Minibinder design against a Pseudonocardia polyketide cyclase/dehydrase

The target is a polyketide cyclase/dehydrase from an unclassified Pseudonocardia.

Target sequence: MTELYASAMLDHDVDRVWAVVRDFHGLALWQPAVAASAMGAPAAGRAVRVLTMADGATVVESLAALDDSDRSLVYEIVTSPYPVQHYRGRLELRPVTSIGATFIGWSIVVNAHPDDATDLIESLRQGILHRGLRGLAAHLDASTGSSDLSSKKTS

Starting binder sequence: MLRIADFDEERRELFVTLYPDEGESPDDVDLAEVREHLRLAARHIPGDYRYVVRSEGKVIGRLR

Predicted starting complex, target first:
């Protein structure tokens, strides 16, 4: 069992960020690794999304938990062509009220065969966590409306 | 400039990867903001980690 964890500081109010992140069926709007998301039939009372990945793969995931008080979301892979035996992802937001920003943490707990683990772990770190956090930041910046072609300036 | 922190348990390193916007240089990074981000990220990952800054897949600095 391996844990991946990535985090970012987003220059947006926590409720704004949570509105995007909590929308289970809206993943394709901000995660570039996902080309499309379709609503699947619920399973065991959990929402299901059928993802068409940017590489053409089909991944089915279920919503394991959504907690608006904690601003956390937990999802699991139901079926996948990738070499994983168990995959559980968690996104969690924390307000950084002193600067009006949001800290987002994204963890993935995964079972991978030891022979495949290094390549799989790096592909998840870069292709899902980093790519996803970059996509989320870009999505939020674009929806803010800006008169400047640069999406964000350094402080 | 977006900053993403993650960790490498085998190397005992907490990485911050820089993603400059169009026209930015990694050298423009605000190190005070990097240190604050790493302080928050370190609360999730217990242990004694070295702090490493990366850009374009390369280590470009170390903070501790």
């Amino acid at each position: 069992m391996t844990e991946l964890y990535a985090s970012a500081m987003l220059d947006h109010d926590v409720d704004r960020v949570w509105a995007v992140v909590r929308d289970f069926h809206g993943l394709a709007l901000w995660q570039p690794a996902v080309a499309a998301s379709a609503m699947g039939a619920p399973a065991a009372g959990r929402a299901v999304r059928v993802l068409t990945m940017a590489d053409g793969a089909t991944v089915v995931e279920s919503l394991a938990a959504l907690d608006d008080s904690d601003r956390s979301l937990v999802y699991e892979i139901v079926t996948s062509p990738y070499p994983v035996q168990h995959y559980r992802g968690r996104l969690e937001l924390r307000p950084v009220t002193s600067i009006g920003a949001t800290f987002i943490g994204w963890s993935i707990v995964v079972n991978a065969h030891p022979d495949d683990a290094t390549d799989l772990i790096e592909s998840l770190r870069q292709g899902i966590l980093h790519r996803g956090l970059r996509g989320l930041a870009a999505h939020l910046d674009a929806s803010t409306g800006s008169s400047d072609l640069s999406s964000k300036k350094t402080s | 400039m977006l900053r993403i922190a993650d960790f490498d348990e085998e190397r005992r390193e907490l990485f911050v990867t820089l993603y400059p916007d169009e026209g930015e240089s990694p050298d423009d990074v605000d190190l005070a903001e990097v240190r604050e981000h790493l302080r928050l990220a370190a609360r999730h990952i217990p242990g004694d980690y070295r702090y490493v800054v990366r850009s374009e897949g390369k280590v470009i600095g170390r903070l501790r």

Nothing here is measured in a laboratory: both the structures and the effects of the edits are computed predictions.

Candidate 1 combines M1E, at the binder's N-terminus, with L40F, in its helix, and is strongly disfavored by the calculation. Binder M1 has no stable contact, while L40 lies against target M9 and F103. The model cannot place the variant reliably. A phenyl ring may be awkward at position 40, but the added negative charge could also be responsible.

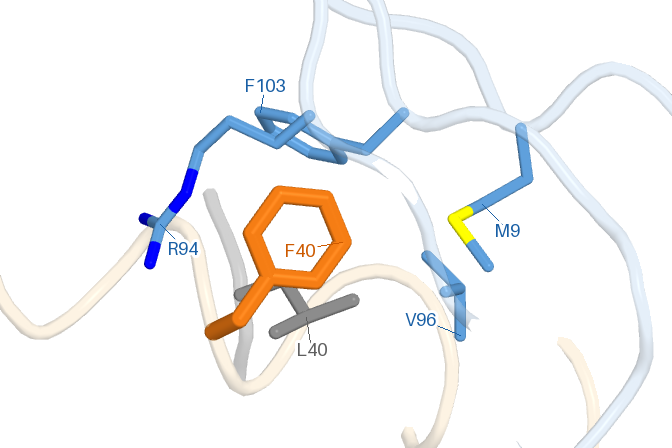
Binder edit L40F, laid onto the earlier pose near target M9, V96 and F103, with the old side chain gray, the new one orange and target residues blue. Each close-up shows one of several predicted models, with close polar atoms joined by dashes; the description keeps to bonds found in a majority of the models.

Candidate 2 makes L2Y and F7L in the binder's first strand and is less likely to bind, by the model. Tyrosine keeps the contact that L2 makes with target A137 and adds a hydrogen bond to target D141, but leaves target R134. Binder L7 forms a backbone hydrogen bond with target R125, giving up the packing of F7 on target L4 and Y5. The new bonds apparently do not make up for the lost packing.

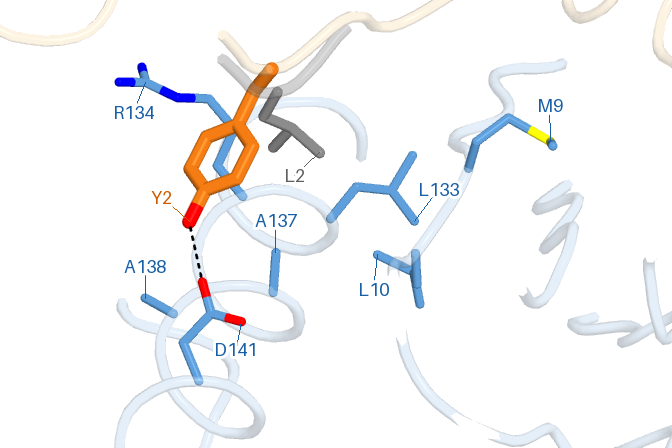
Binder edit L2Y near target R134, A137 and D141.

Candidate 3, with A5G in the first strand and R43I in the helix, is computed to be highly unfavorable. Binder A5 shares a backbone hydrogen bond with target S7, and binder R43 sits near the like charge of target R94. No dependable pose emerges for the variant. Flexible glycine may weaken the strand pairing by more than any relief of repulsion can offset, although the edits are not separated.

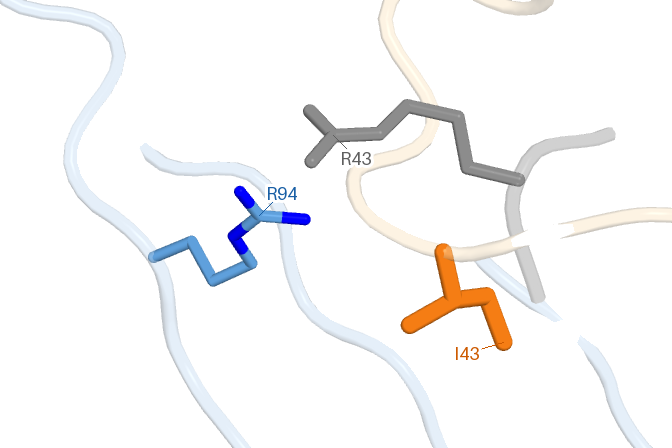
Binder edit R43I, laid onto the earlier pose beside target R94.

Candidate 4 puts I4Q and F7R into the first strand and is disfavored by the calculation. Binder I4 packs against target H130 and L133; glutamine stays on H130 and bonds to its backbone but loses L133. Binder R7 trades the packing of F7 for a salt bridge with target E3. Other contacts rearrange, and binder Y19 loses its hydrogen bond to target H130. Nonpolar side chains seem to suit at least one of these sites better.

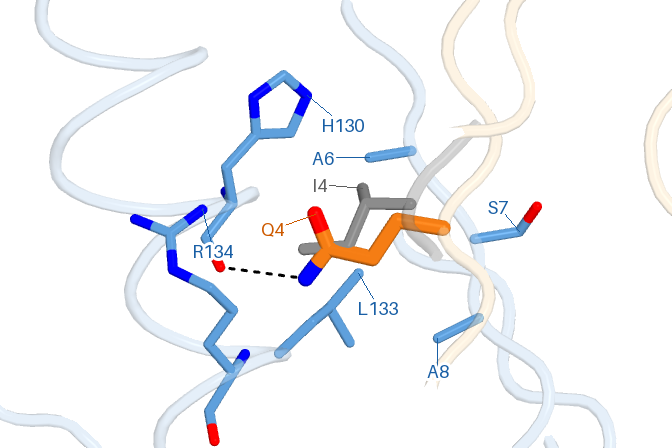
Binder edit I4Q near target H130 and L133.

Candidate 5 carries D21W in a loop and E33S in the helix, and the prediction is essentially unchanged. Neither original residue holds a stable contact. Binder W21 only grazes target D141, S33 makes no lasting contact, and binder F7 slips off target L4. The starting binder remains the best design so far.

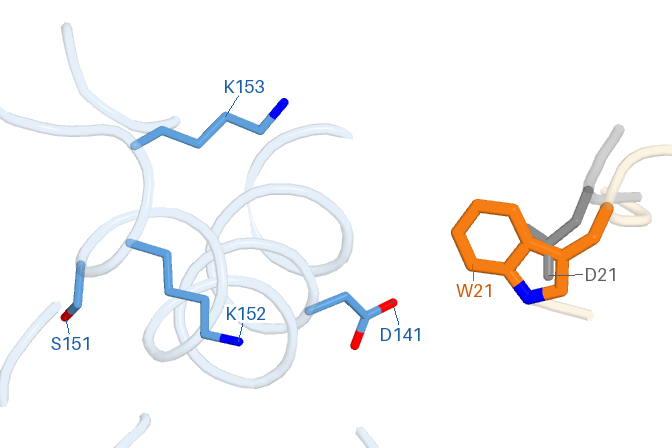
Binder edit D21W near target D141, S151, K152 and K153.

Candidate 6 has the single helix edit L40I and is more likely to bind, by the model. Leucine touches target M9 and F103, whereas isoleucine packs only against F103. The branched side chain may fit this hydrophobic patch better, but the contacts do not explain the gain. L40I is carried forward into the best design so far.

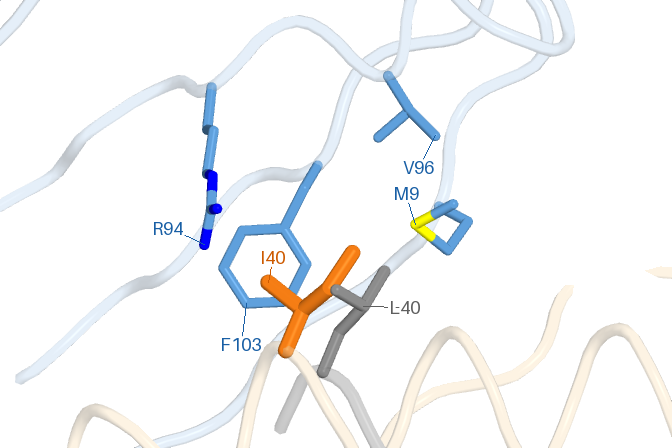
Binder edit L40I near target M9, V96 and F103.

Candidate 7 adds A5L in the first strand, H44R in the helix and I45F in the following loop, and is computed to be unfavorable. Binder L5 keeps the backbone bond to target S7. Binder R44 turns a hydrogen bond with target E3 into a salt bridge, and F45 gains packing on target Y5. Elsewhere, binder D6 loses its salt bridge to target R125, and binder H37 its bond to the backbone of target S7. These losses may outweigh the local gains.

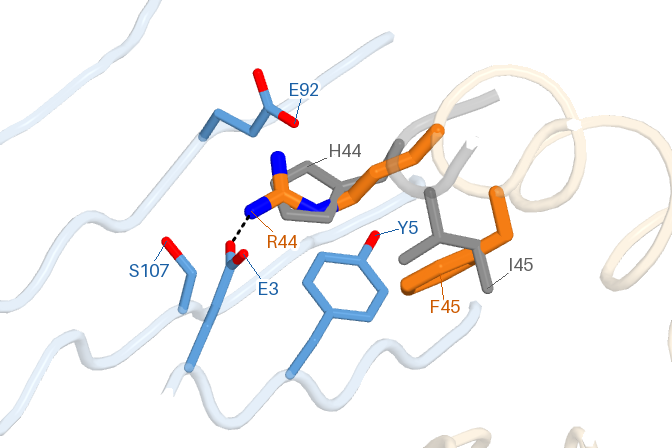
Binder edits H44R and I45F near target E3 and Y5.

Candidate 8 pairs H44R with R64N, at the binder's C-terminus, and is favored by the calculation. Arginine again forms a salt bridge with target E3 while keeping the histidine's packing on target Y5, and binder I40 gains contact with target M9. Position 64 has no stable contact before or after. The charge pair is the more plausible cause, though it is not isolated. Both edits join the best design so far.

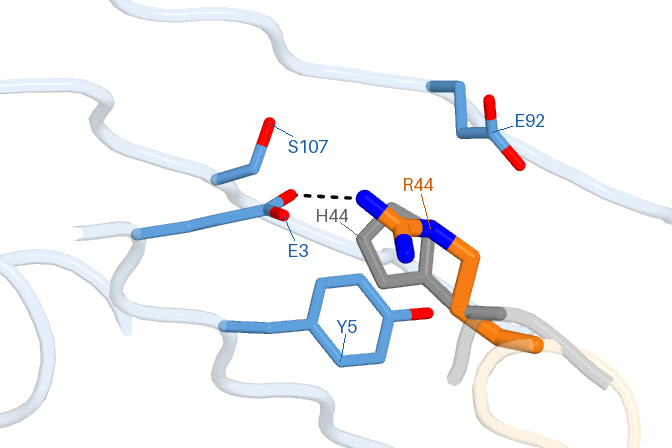
Binder edit H44R near target E3 and Y5.

Candidate 9 reverts the helix position with I40L and adds Y51Q in the third strand; the calculation is neutral. Binder I40, which now reaches target M9, V96 and F103, loses V96 on becoming leucine. Position 51 stays out of contact. Any advantage of isoleucine may therefore depend on the surrounding sequence. Neither edit is kept.

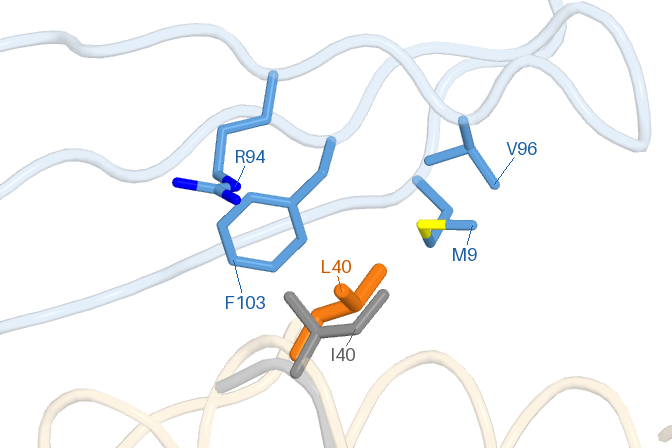
Binder edit I40L near target M9, V96 and F103.

Candidate 10 combines A5L and I45F with the helix edit E36L, and is computed to be favorable. Binder L5 keeps its backbone bond to target S7, and both it and F45 now pack against target Y5. Binder L36 reaches target M9 and I99, where glutamate had no stable contact, although binder I40 leaves target M9 and binder A41 leaves target F103. This sequence differs from candidate 7 only by E36L and R64N, suggesting that the added hydrophobic cover at position 36 matters. All three edits enter the best design so far.

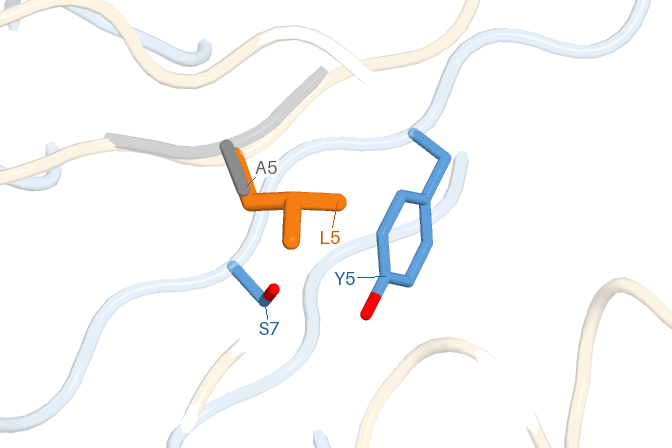
Binder edit A5L beside target Y5 and S7.

Candidate 11, with R3L in the first strand and L14M in the second, is much less likely to bind, by the model. Binder R3 only brushes target S7, A8 and M9, but L3 forms a backbone bond with S7. Binder L2 moves from target A137 to H130 and L133, and binder I4 moves from those two residues to target R125. This pattern suggests that the strand has slid out of its earlier register. Position 14 has no stable contact in either form.

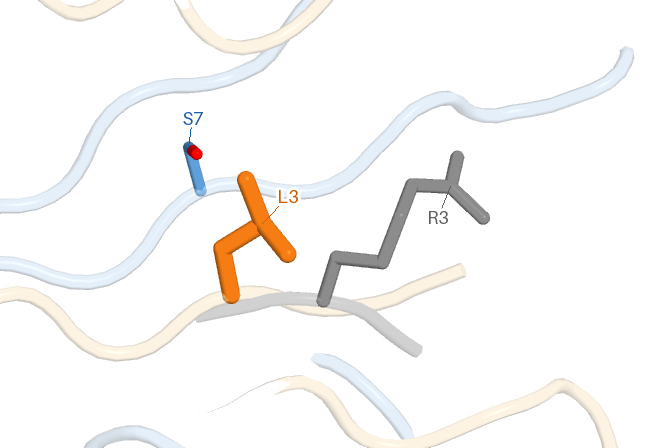
Binder edit R3L beside target S7, with the old binder laid onto the new pose.

Candidate 12 makes R3L and F7Y in the first strand and is disfavored by the calculation. Binder L3 skims the same residues as R3, and Y7 packs on target Y5 as F7 does. The losses lie elsewhere: binder L5 leaves target Y5, binder D6 breaks its salt bridge with target R125, and binder H37 loses its bond to the backbone of target S7.

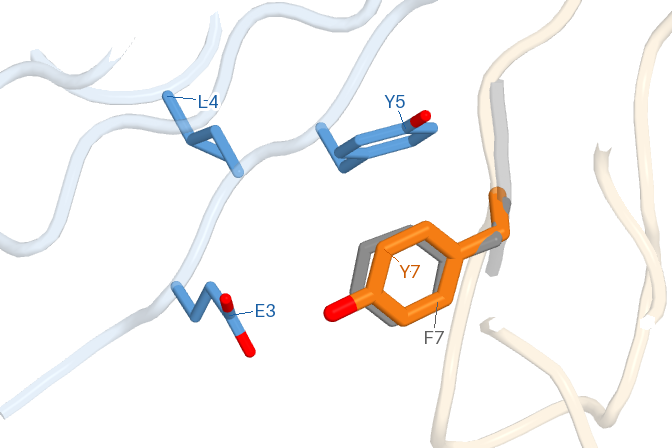
Binder edit F7Y near target E3, L4 and Y5.

Candidate 13 carries R3L alone and is computed to be unfavorable. Position 3 remains at the fringe of the interface, yet binder L5 and H37 lose the same contacts as in candidate 12, while a few packing contacts appear elsewhere. R3L thus carries a predicted cost without F7Y. Arginine may help indirectly, perhaps by keeping the strand correctly oriented.

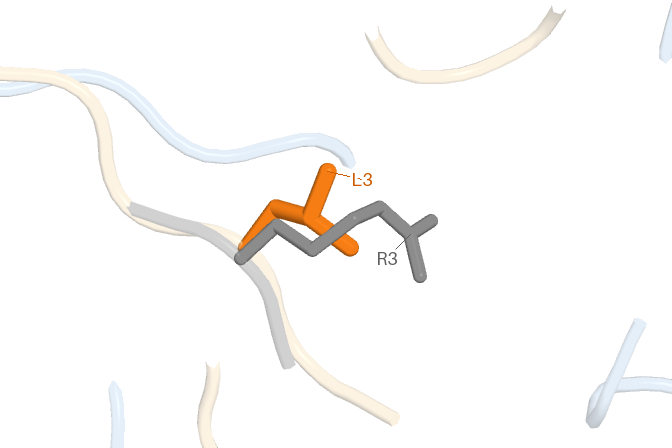
Binder edit R3L, with no target residue close enough to be drawn.

Candidate 14 introduces E33L and L38F in the helix and is more likely to bind, by the model. Binder E33 by now rests against target I99, and leucine keeps that contact with a nonpolar side chain better matched to it. Position 38 makes no stable target contact as either residue, so any contribution would probably come through the binder's own fold. Their shares are unresolved, and both edits pass into the best design so far.

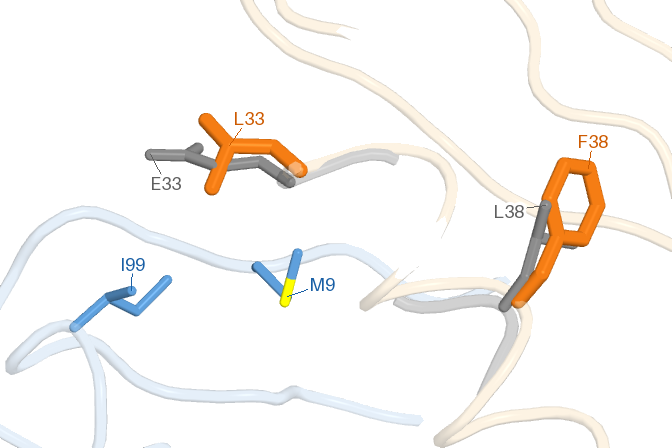
Binder edits E33L and L38F near target M9 and I99.

Candidate 15, the single helix edit V34A, is disfavored by the calculation. Neither side chain holds a target contact, and the only difference is new packing of binder I4 on target R134. The contacts do not account for the result; valine may support the binder's internal packing.

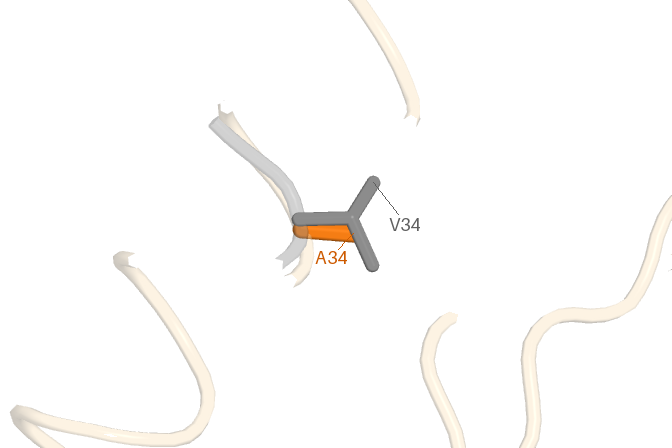
Binder edit V34A, with no target residue close enough to be drawn.

Candidate 16 combines Y19Q in the second strand with H37I in the helix and is computed to be highly unfavorable. Binder Q19 still packs on target R134 but lacks the tyrosine's hydrogen bond to target H130. Binder H37 bonds to target S7 and packs against target A8, M9 and F103; isoleucine retains only M9. Binder L36 and I40 also lose target I99 and V96, respectively. The edits appear to weaken both sides of the interface.

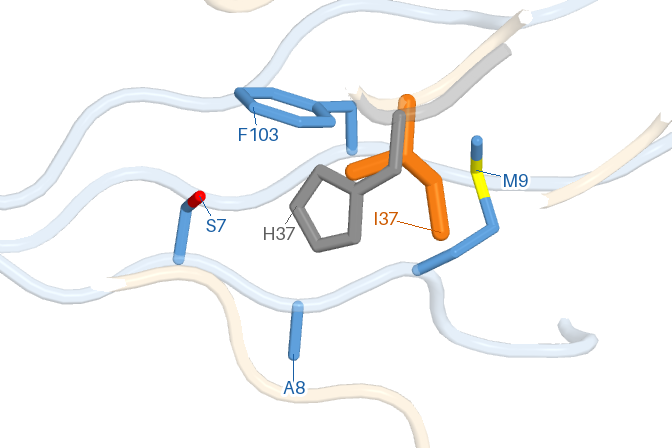
Binder edit H37I near target S7, A8, M9 and F103.

Candidate 17 makes L5A in the first strand, with H37I and I40F in the helix, and is far less likely to bind, by the model. Binder A5 keeps the backbone bond but loses target Y5, and I37 again holds only target M9. Binder F40 adds target M9 to its contacts with V96 and F103, while the salt bridge from binder D6 to target R125 disappears. H37I is common to this candidate and the previous one, which implicates it without isolating it.

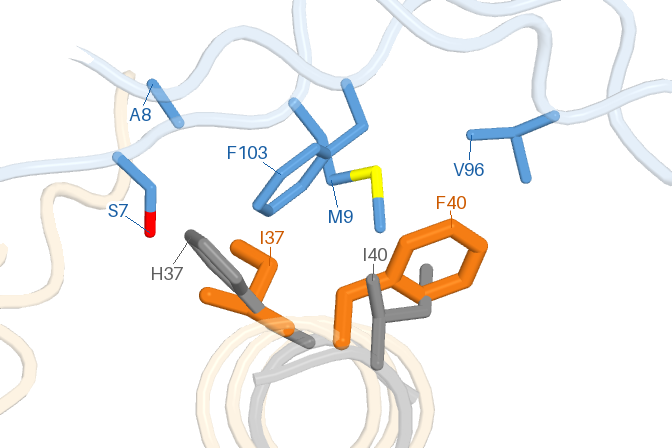
Binder edits I40F and H37I near target S7, A8, M9, V96 and F103.

Candidate 18 has T17N and Y19F in the second strand and is disfavored by the calculation. Position 17 is only lightly in touch with target H130 either way. Binder F19 keeps its packing on target R134 but has no hydroxyl to bond with target H130, and binder L36 leaves target I99. The missing hydrogen bond is a plausible cause, consistent with candidate 16.

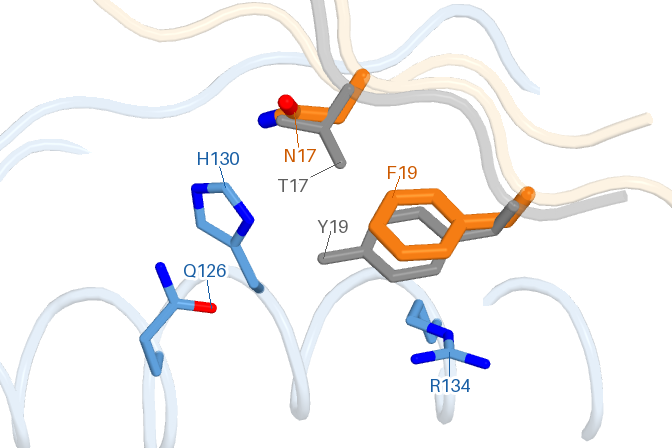
Binder edits Y19F and T17N near target Q126, H130 and R134.

The best design overall is candidate 14, which carries A5L, E33L, E36L, L38F, L40I, H44R, I45F and R64N. It is strongly favored over the starting binder by the calculation, and its interface is predicted with confidence.

Final binder sequence: MLRILDFDEERRELFVTLYPDEGESPDDVDLALVRLHFRIAARRFPGDYRYVVRSEGKVIGRLN

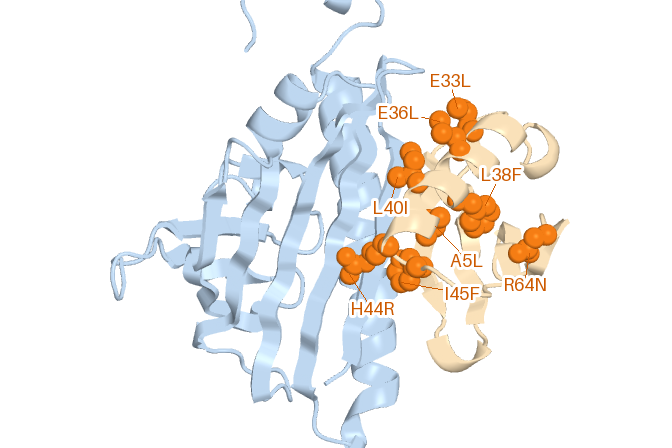
The final complex, with the target pale blue, the binder pale orange and side chains that differ from the start as orange spheres.

For this target, the predictions favor a binder strand that pairs with the backbone of target S7 through position 5. Along it, binder L2 and I4 offer aliphatic packing to target H130, L133, R134 and A137, while binder L5 and F7, joined by loop residue F45, cover target Y5. The favored polar contacts run from binder D6 to target R125 and H130, binder Y19 to target H130, binder H37 to target S7, and binder R44 to target E3. On the binder's helix, aliphatic residues at 33, 36 and 40 join H37 in covering target M9, V96, I99 and F103.

The predictions argue against R3L and V34A, each unfavorable alone despite little or no target contact. With less certainty, because these edits come in combinations, they also argue against tyrosine at binder position 2, polar residues at 4, glycine at 5, replacement of F7, phenylalanine at 40, and loss of the hydrogen-bonding side chains at 19 and 37.